The target was a low molecular weight phosphatase family protein from Bacillota.

Target sequence: MKILFVCTGNTCRSPMALGLFRLLVQQKDTAGRFILDSAGLSAAEGLPASKNAILVCQELGIDISSHQARRISGSELDLWDTFFTMSRTHAYILEQAGAPSQKIYVPSYIEDPFGQDLDAYRRCRDKLAEQLELFYQQTAAPFLRLES

Starting minibinder, 93 residues: GLVERLFNTAKGFLKEIVEAHRKKLLRIKAKGDMEGVREPYRTSKERLKGHFKWFFEHAFAAHGLSKELMEENWQRFLKILEKLYRDLRKELQ

Predicted starting complex, target first:
């Protein structure tokens, strides 16, 4: 299953979600069933994840310090099985750019922690982890059963 | 039609996102960190411009709309975005 985590800058929510989901699939013993990446609609190429995103992931033993921000290209919209978006706005933009709506996942609202303190990033991380577990059960696990 | 639906939907999202940015920046200001407002203000504006520029470029192309029509609507949208951020700057001062 090929999953792209999509936000705006690719320095906060999407690299955190990628790191959290990598840990999740390792704990489920399904990591070999996935190809995972993250990207942003307005990413400055090569920027690291934000300091607070690195720190709150590190508290869970997740290392995203080597992350390099990248912009999503229109040509990659047909390469992914699922786009895990960070908001309804991201989902609408991808859909209108040609991503099939059935491939777009929208979690419950997760406030963008950008520009805020470490506690805002912890709340974002914890909400992402909760939403990623729901996504795994509702979408990823069923996909793996059909893929066989 | 289609162009107005794309534009007005994007404008609705723009207003929601700017309101969310406004709330965050006012929280930072309320903590007495006026220097801490400057970077999030500038960076959020630039990211949002790139975010919606990507939308206009790819959504218009995907619907078979011309590059000229896309550029015209992008410039119209950009004026709205910049006005919202100018009004926000005045409120933060």

The site combined a helical surface, including target T89, Y92, I93, Q96 and A97, with loops around T8, L41, I72 and the stretch from E111 to D117. The binder met it with helices 1 and 2.

All structures and binding changes described here were predicted by computation, and none was observed in an experiment. Each mutant carried one swap in the binder and was compared with the reference, the best design up to that point.

## Mutant 1: W54L

Against the starting reference, W54L was predicted to bind far more weakly. On helix 2, W54 had packed against target L41, R71, I72, I93, L94 and A97 and hydrogen-bonded to the I72 backbone. Leucine, smaller and without the ring NH, probably could do neither job adequately, and the mutant could not be placed reliably on the target.

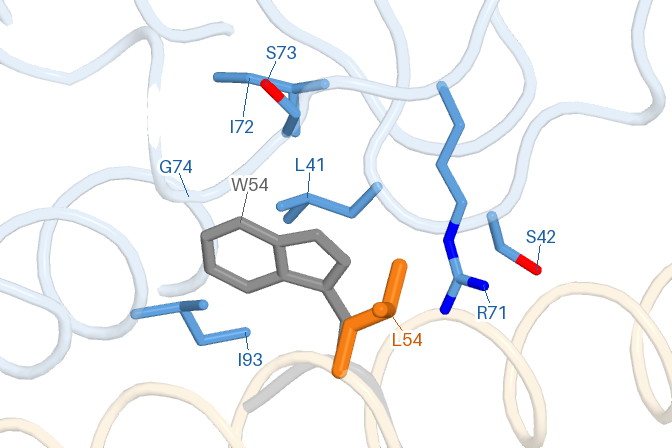
W54L laid onto the earlier pose, with the old side chain gray, the new one orange and target residues, including L41, I72 and I93, blue. In every panel, a dashed line is a polar contact in that particular model; only those that persist from model to model count as bonds in the text.

## Mutant 2: S44H

Introducing S44H gave tighter predicted binding. Serine at this helix 2 position had made no lasting contact, whereas histidine reached target F114, plausibly because its ring suited an aromatic neighbor. Binder K24 also gained packing against target E111. This mutant became the reference.

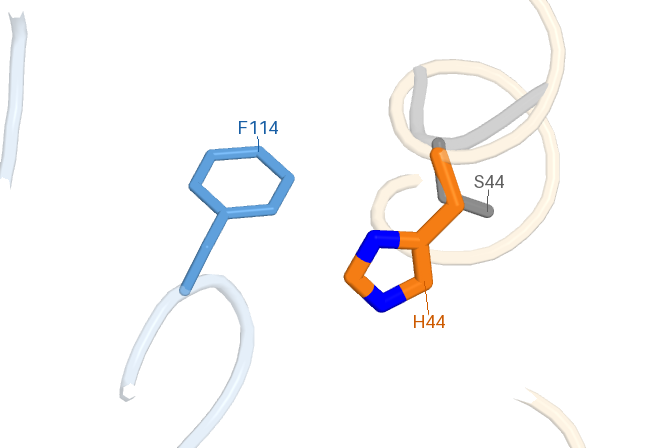
S44H beside target F114.

## Mutant 3: A59H

The verdict on A59H was much poorer predicted binding. The methyl group of A59, on helix 2, had rested against target Q96. With histidine there, no dependable bound arrangement emerged, suggesting too little room for a ring.

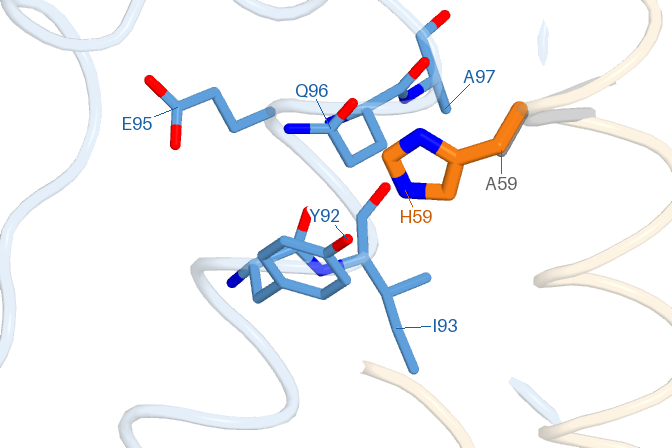
A59H laid onto the earlier pose, near target I93, Q96 and A97.

## Mutant 4: I17K

The computed effect of I17K was strongly unfavorable for binding. Like isoleucine, lysine on helix 1 packed against target T89, but it brought a positive charge near target R13, probably causing repulsion. Binder K31 also lost its salt bridge to target D117, binder P40 its packing on target G115, and binder R47 its hydrogen bond to target T11.

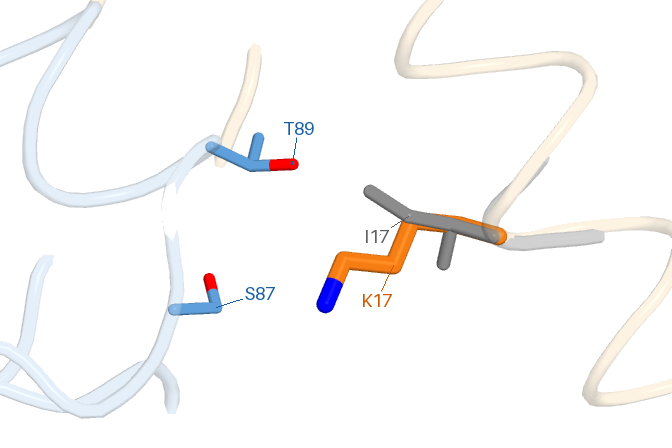
I17K with target S87 and T89.

## Mutant 5: H63T

With H63T, the modelled interaction was severely undermined. H63 on helix 2 had hydrogen-bonded to target Q96. Threonine can also form hydrogen bonds but may have been too short, although the mutant's placement was too uncertain to tell.

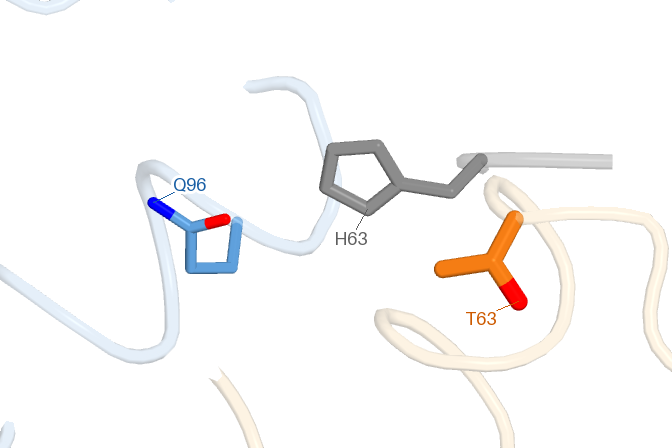
H63T beside target Q96.

## Mutant 6: L6Y

L6Y led to a large loss of predicted affinity. L6 on helix 1 had lain against target Q96, and the mutant yielded no convincing complex. The longer, rigid tyrosine perhaps could not fit the same space.

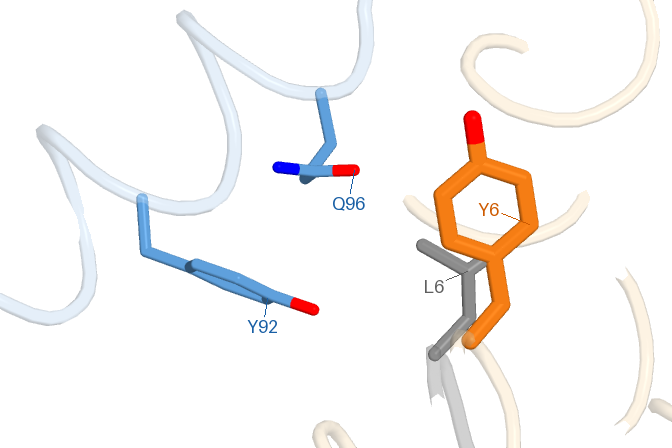
L6Y with target Y92 and Q96.

## Mutant 7: R47G

The R47G mutant and the reference were predicted to bind about equally. Removing this helix 2 side chain cost packing against target G9 and F114 and a hydrogen bond to T11, while the backbone hydrogen bond to target S42 survived. Despite its contacts, the arginine side chain apparently added little net benefit. The swap was not kept.

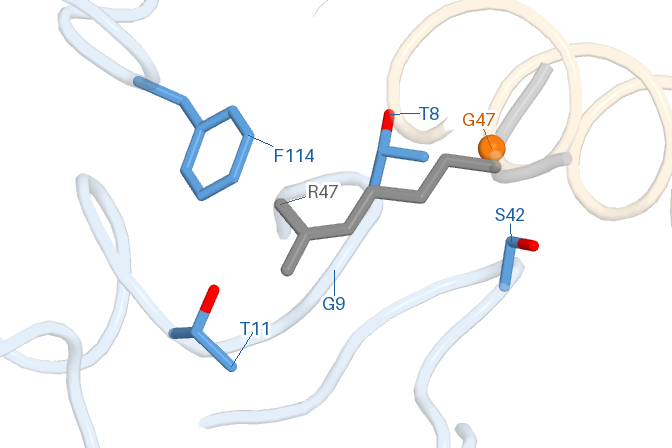
R47G among target G9, T11, S42 and F114.

## Mutant 8: A59F

Introducing A59F made predicted binding far looser. Alanine had fitted against target Q96, but phenylalanine left the binder without a credible placement. Since polar and nonpolar rings had now fared alike, size was the likelier problem.

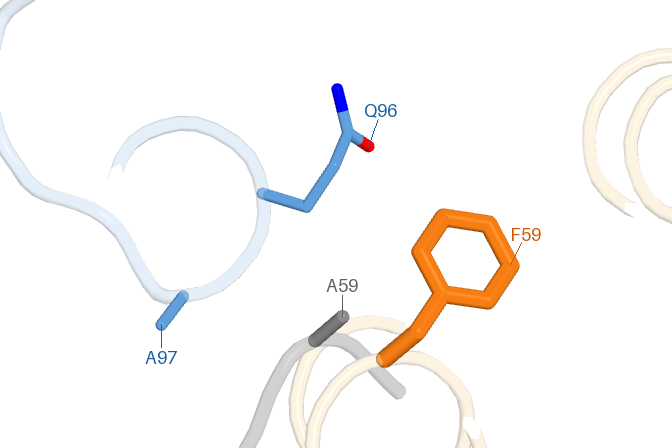
A59F with target Q96 and A97.

## Mutant 9: R76E

On balance, R76E left predicted binding essentially unaffected. Neither residue at this helix 3 position touched the target consistently, which probably explained why reversing the charge mattered little. The reference retained arginine.

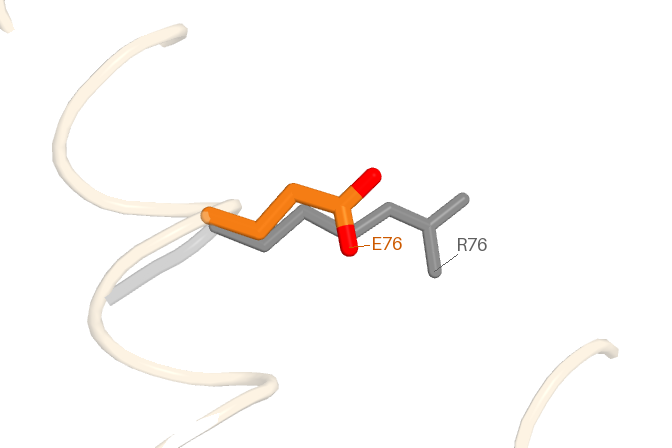
R76E, with no target residue close enough to draw.

## Mutant 10: H58A

The effect of H58A was highly unfavorable for predicted binding. H58 on helix 2 had only grazed target G74, Q96 and A97, and alanine still packed against A97. These contacts did not explain so large a loss.

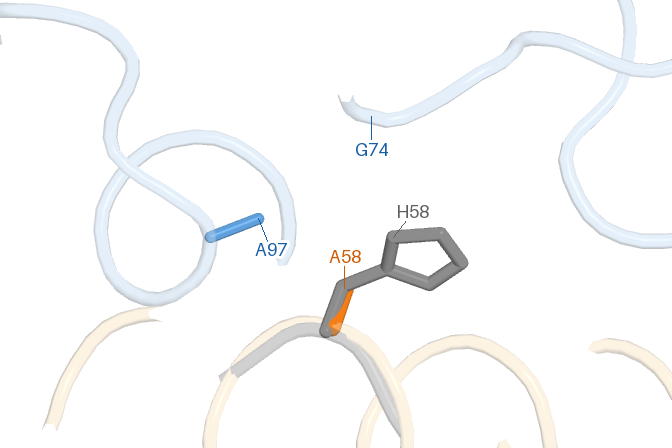
H58A with target G74 and A97.

## Mutant 11: F55L

F55L weakened the modelled interaction. Leucine on helix 2 kept the phenylalanine's partners, target Y92, I93 and Q96. Elsewhere, binder H58 gained packing on target A97, while binder L6 lost contact with target Q96. The smaller side chain may have covered the same patch less fully.

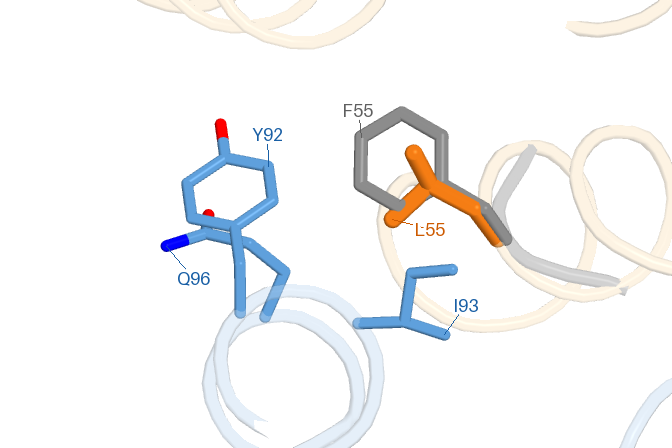
F55L against target Y92, I93 and Q96.

## Mutant 12: P40T

P40T brought a gain in predicted affinity. Proline on helix 2 had touched target G115, whereas threonine packed against F114. Binder K24 gained a hydrogen bond to the target F114 backbone and lost its packing on E111. Replacing the rigid proline may have let the helix settle better against this loop. The swap joined S44H in the reference.

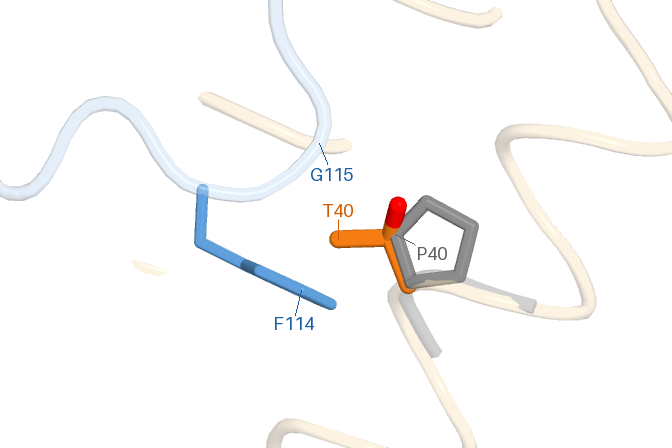
P40T beside target F114 and G115.

## Mutant 13: A62V

Compared with the new reference, A62V was expected to bind much more weakly. Both residues at this helix 2 position touched target A97, but with valine, binder H51 lost its packing on target L41. The branched side chain may have nudged the helix away, and valine also generally favors helices less than alanine does.

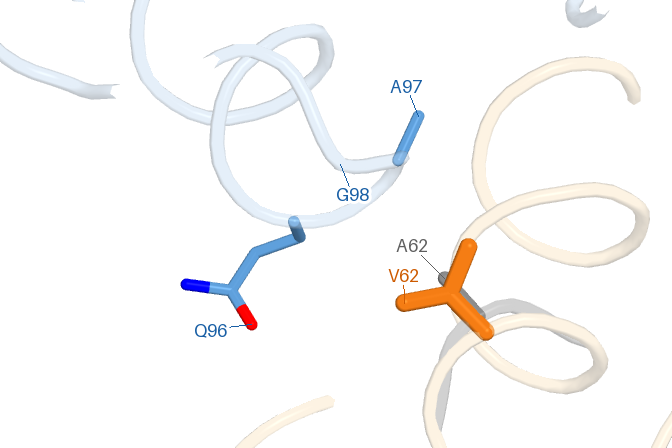
A62V near target Q96, A97 and G98.

## Mutant 14: H51M

Introducing H51M tightened predicted binding. Histidine on helix 2 had packed against target T8, L41, T89, H90 and I93 and hydrogen-bonded to T8. Methionine gave up that bond and the H90 contact but kept the rest. A flexible, nonpolar chain probably suited the space beside target L41 and I93 better than a polar ring. The swap was carried forward with S44H and P40T.

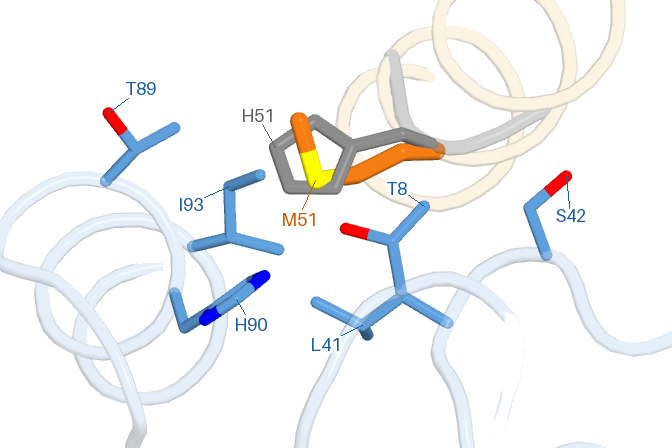
H51M among target T8, L41, T89, H90 and I93.

## Mutant 15: K24A

The net result of K24A was little change in predicted binding. K24 on helix 1 had hydrogen-bonded to the backbone of target D112 and F114 and packed against Q116. Alanine kept only the packing, while binder H58 gained contact with target A97. The lost bonds may have been worth little more than bonds to water. The reference stayed unchanged.

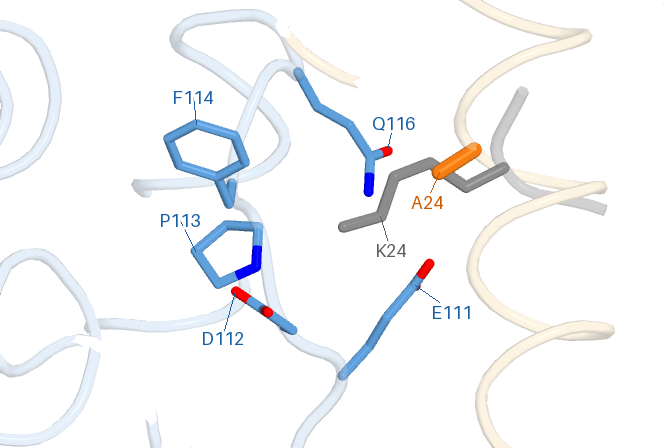
K24A beside target D112, F114 and Q116.

## Mutant 16: K24S

The computed effect of K24S was roughly neutral for binding. Serine replaced the lysine's contacts with backbone and side-chain hydrogen bonds to target Q116. As with alanine, the result suggested that neither length nor charge was essential here. Lysine was retained.

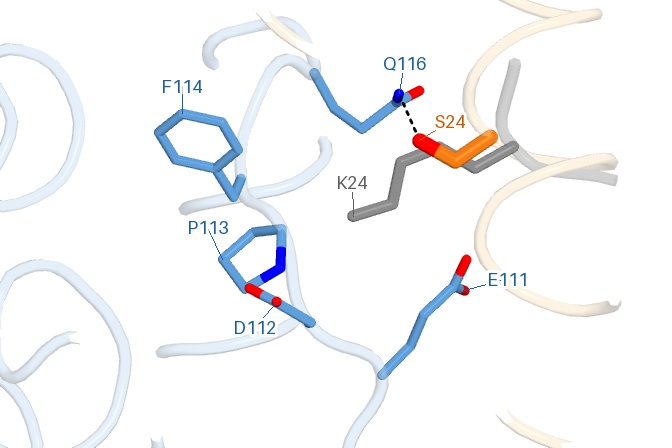
K24S with target D112, F114 and Q116.

## Mutant 17: R47S

R47S gave predicted affinity about level with the reference and was not adopted. Serine lost the arginine's packing on target G9 and its hydrogen bond to T11. Like glycine, it preserved the backbone hydrogen bond to target S42, again suggesting that the long side chain was dispensable.

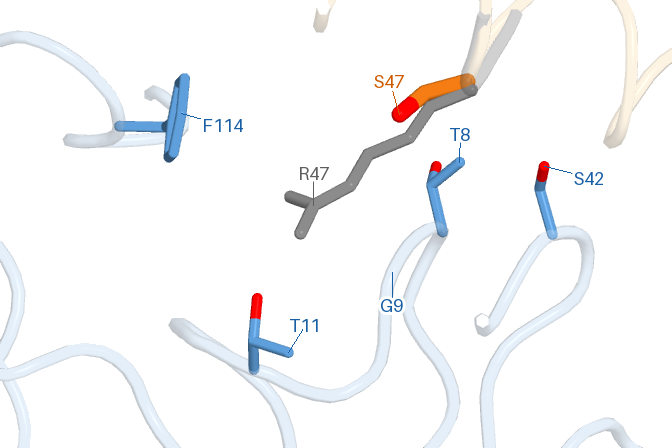
R47S among target G9, T11 and S42.

## The final design

The best design combined P40T, S44H and H51M. It was predicted to bind far better than the start, and its interface was modelled with confidence.

Final sequence: GLVERLFNTAKGFLKEIVEAHRKKLLRIKAKGDMEGVRETYRTHKERLKGMFKWFFEHAFAAHGLSKELMEENWQRFLKILEKLYRDLRKELQ

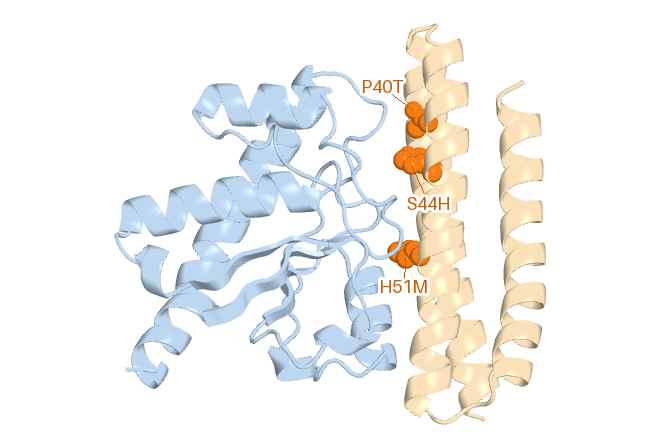
The final complex, with the target pale blue, the binder pale orange and the side chains changed by P40T, S44H and H51M as orange spheres.

The predictions favored a largely nonpolar center on binder helix 2: methionine at 51, tryptophan at 54 and phenylalanine at 55, all meeting target I93 and its surroundings. Near target Q96 and A97, they favored small alanines at binder positions 59 and 62, leucine at 6, and histidines at 58 and 63. Target F114 was best served by threonine at binder position 40 and histidine at 44, and target T89 by an uncharged isoleucine at 17. Binder positions 24, 47 and 76 tolerated every swap tried.

The changes predicted to be costly were added bulk at binder positions 6, 59 or 62, smaller side chains at 54, 55, 58 or 63, and a positive charge at 17, close to target R13.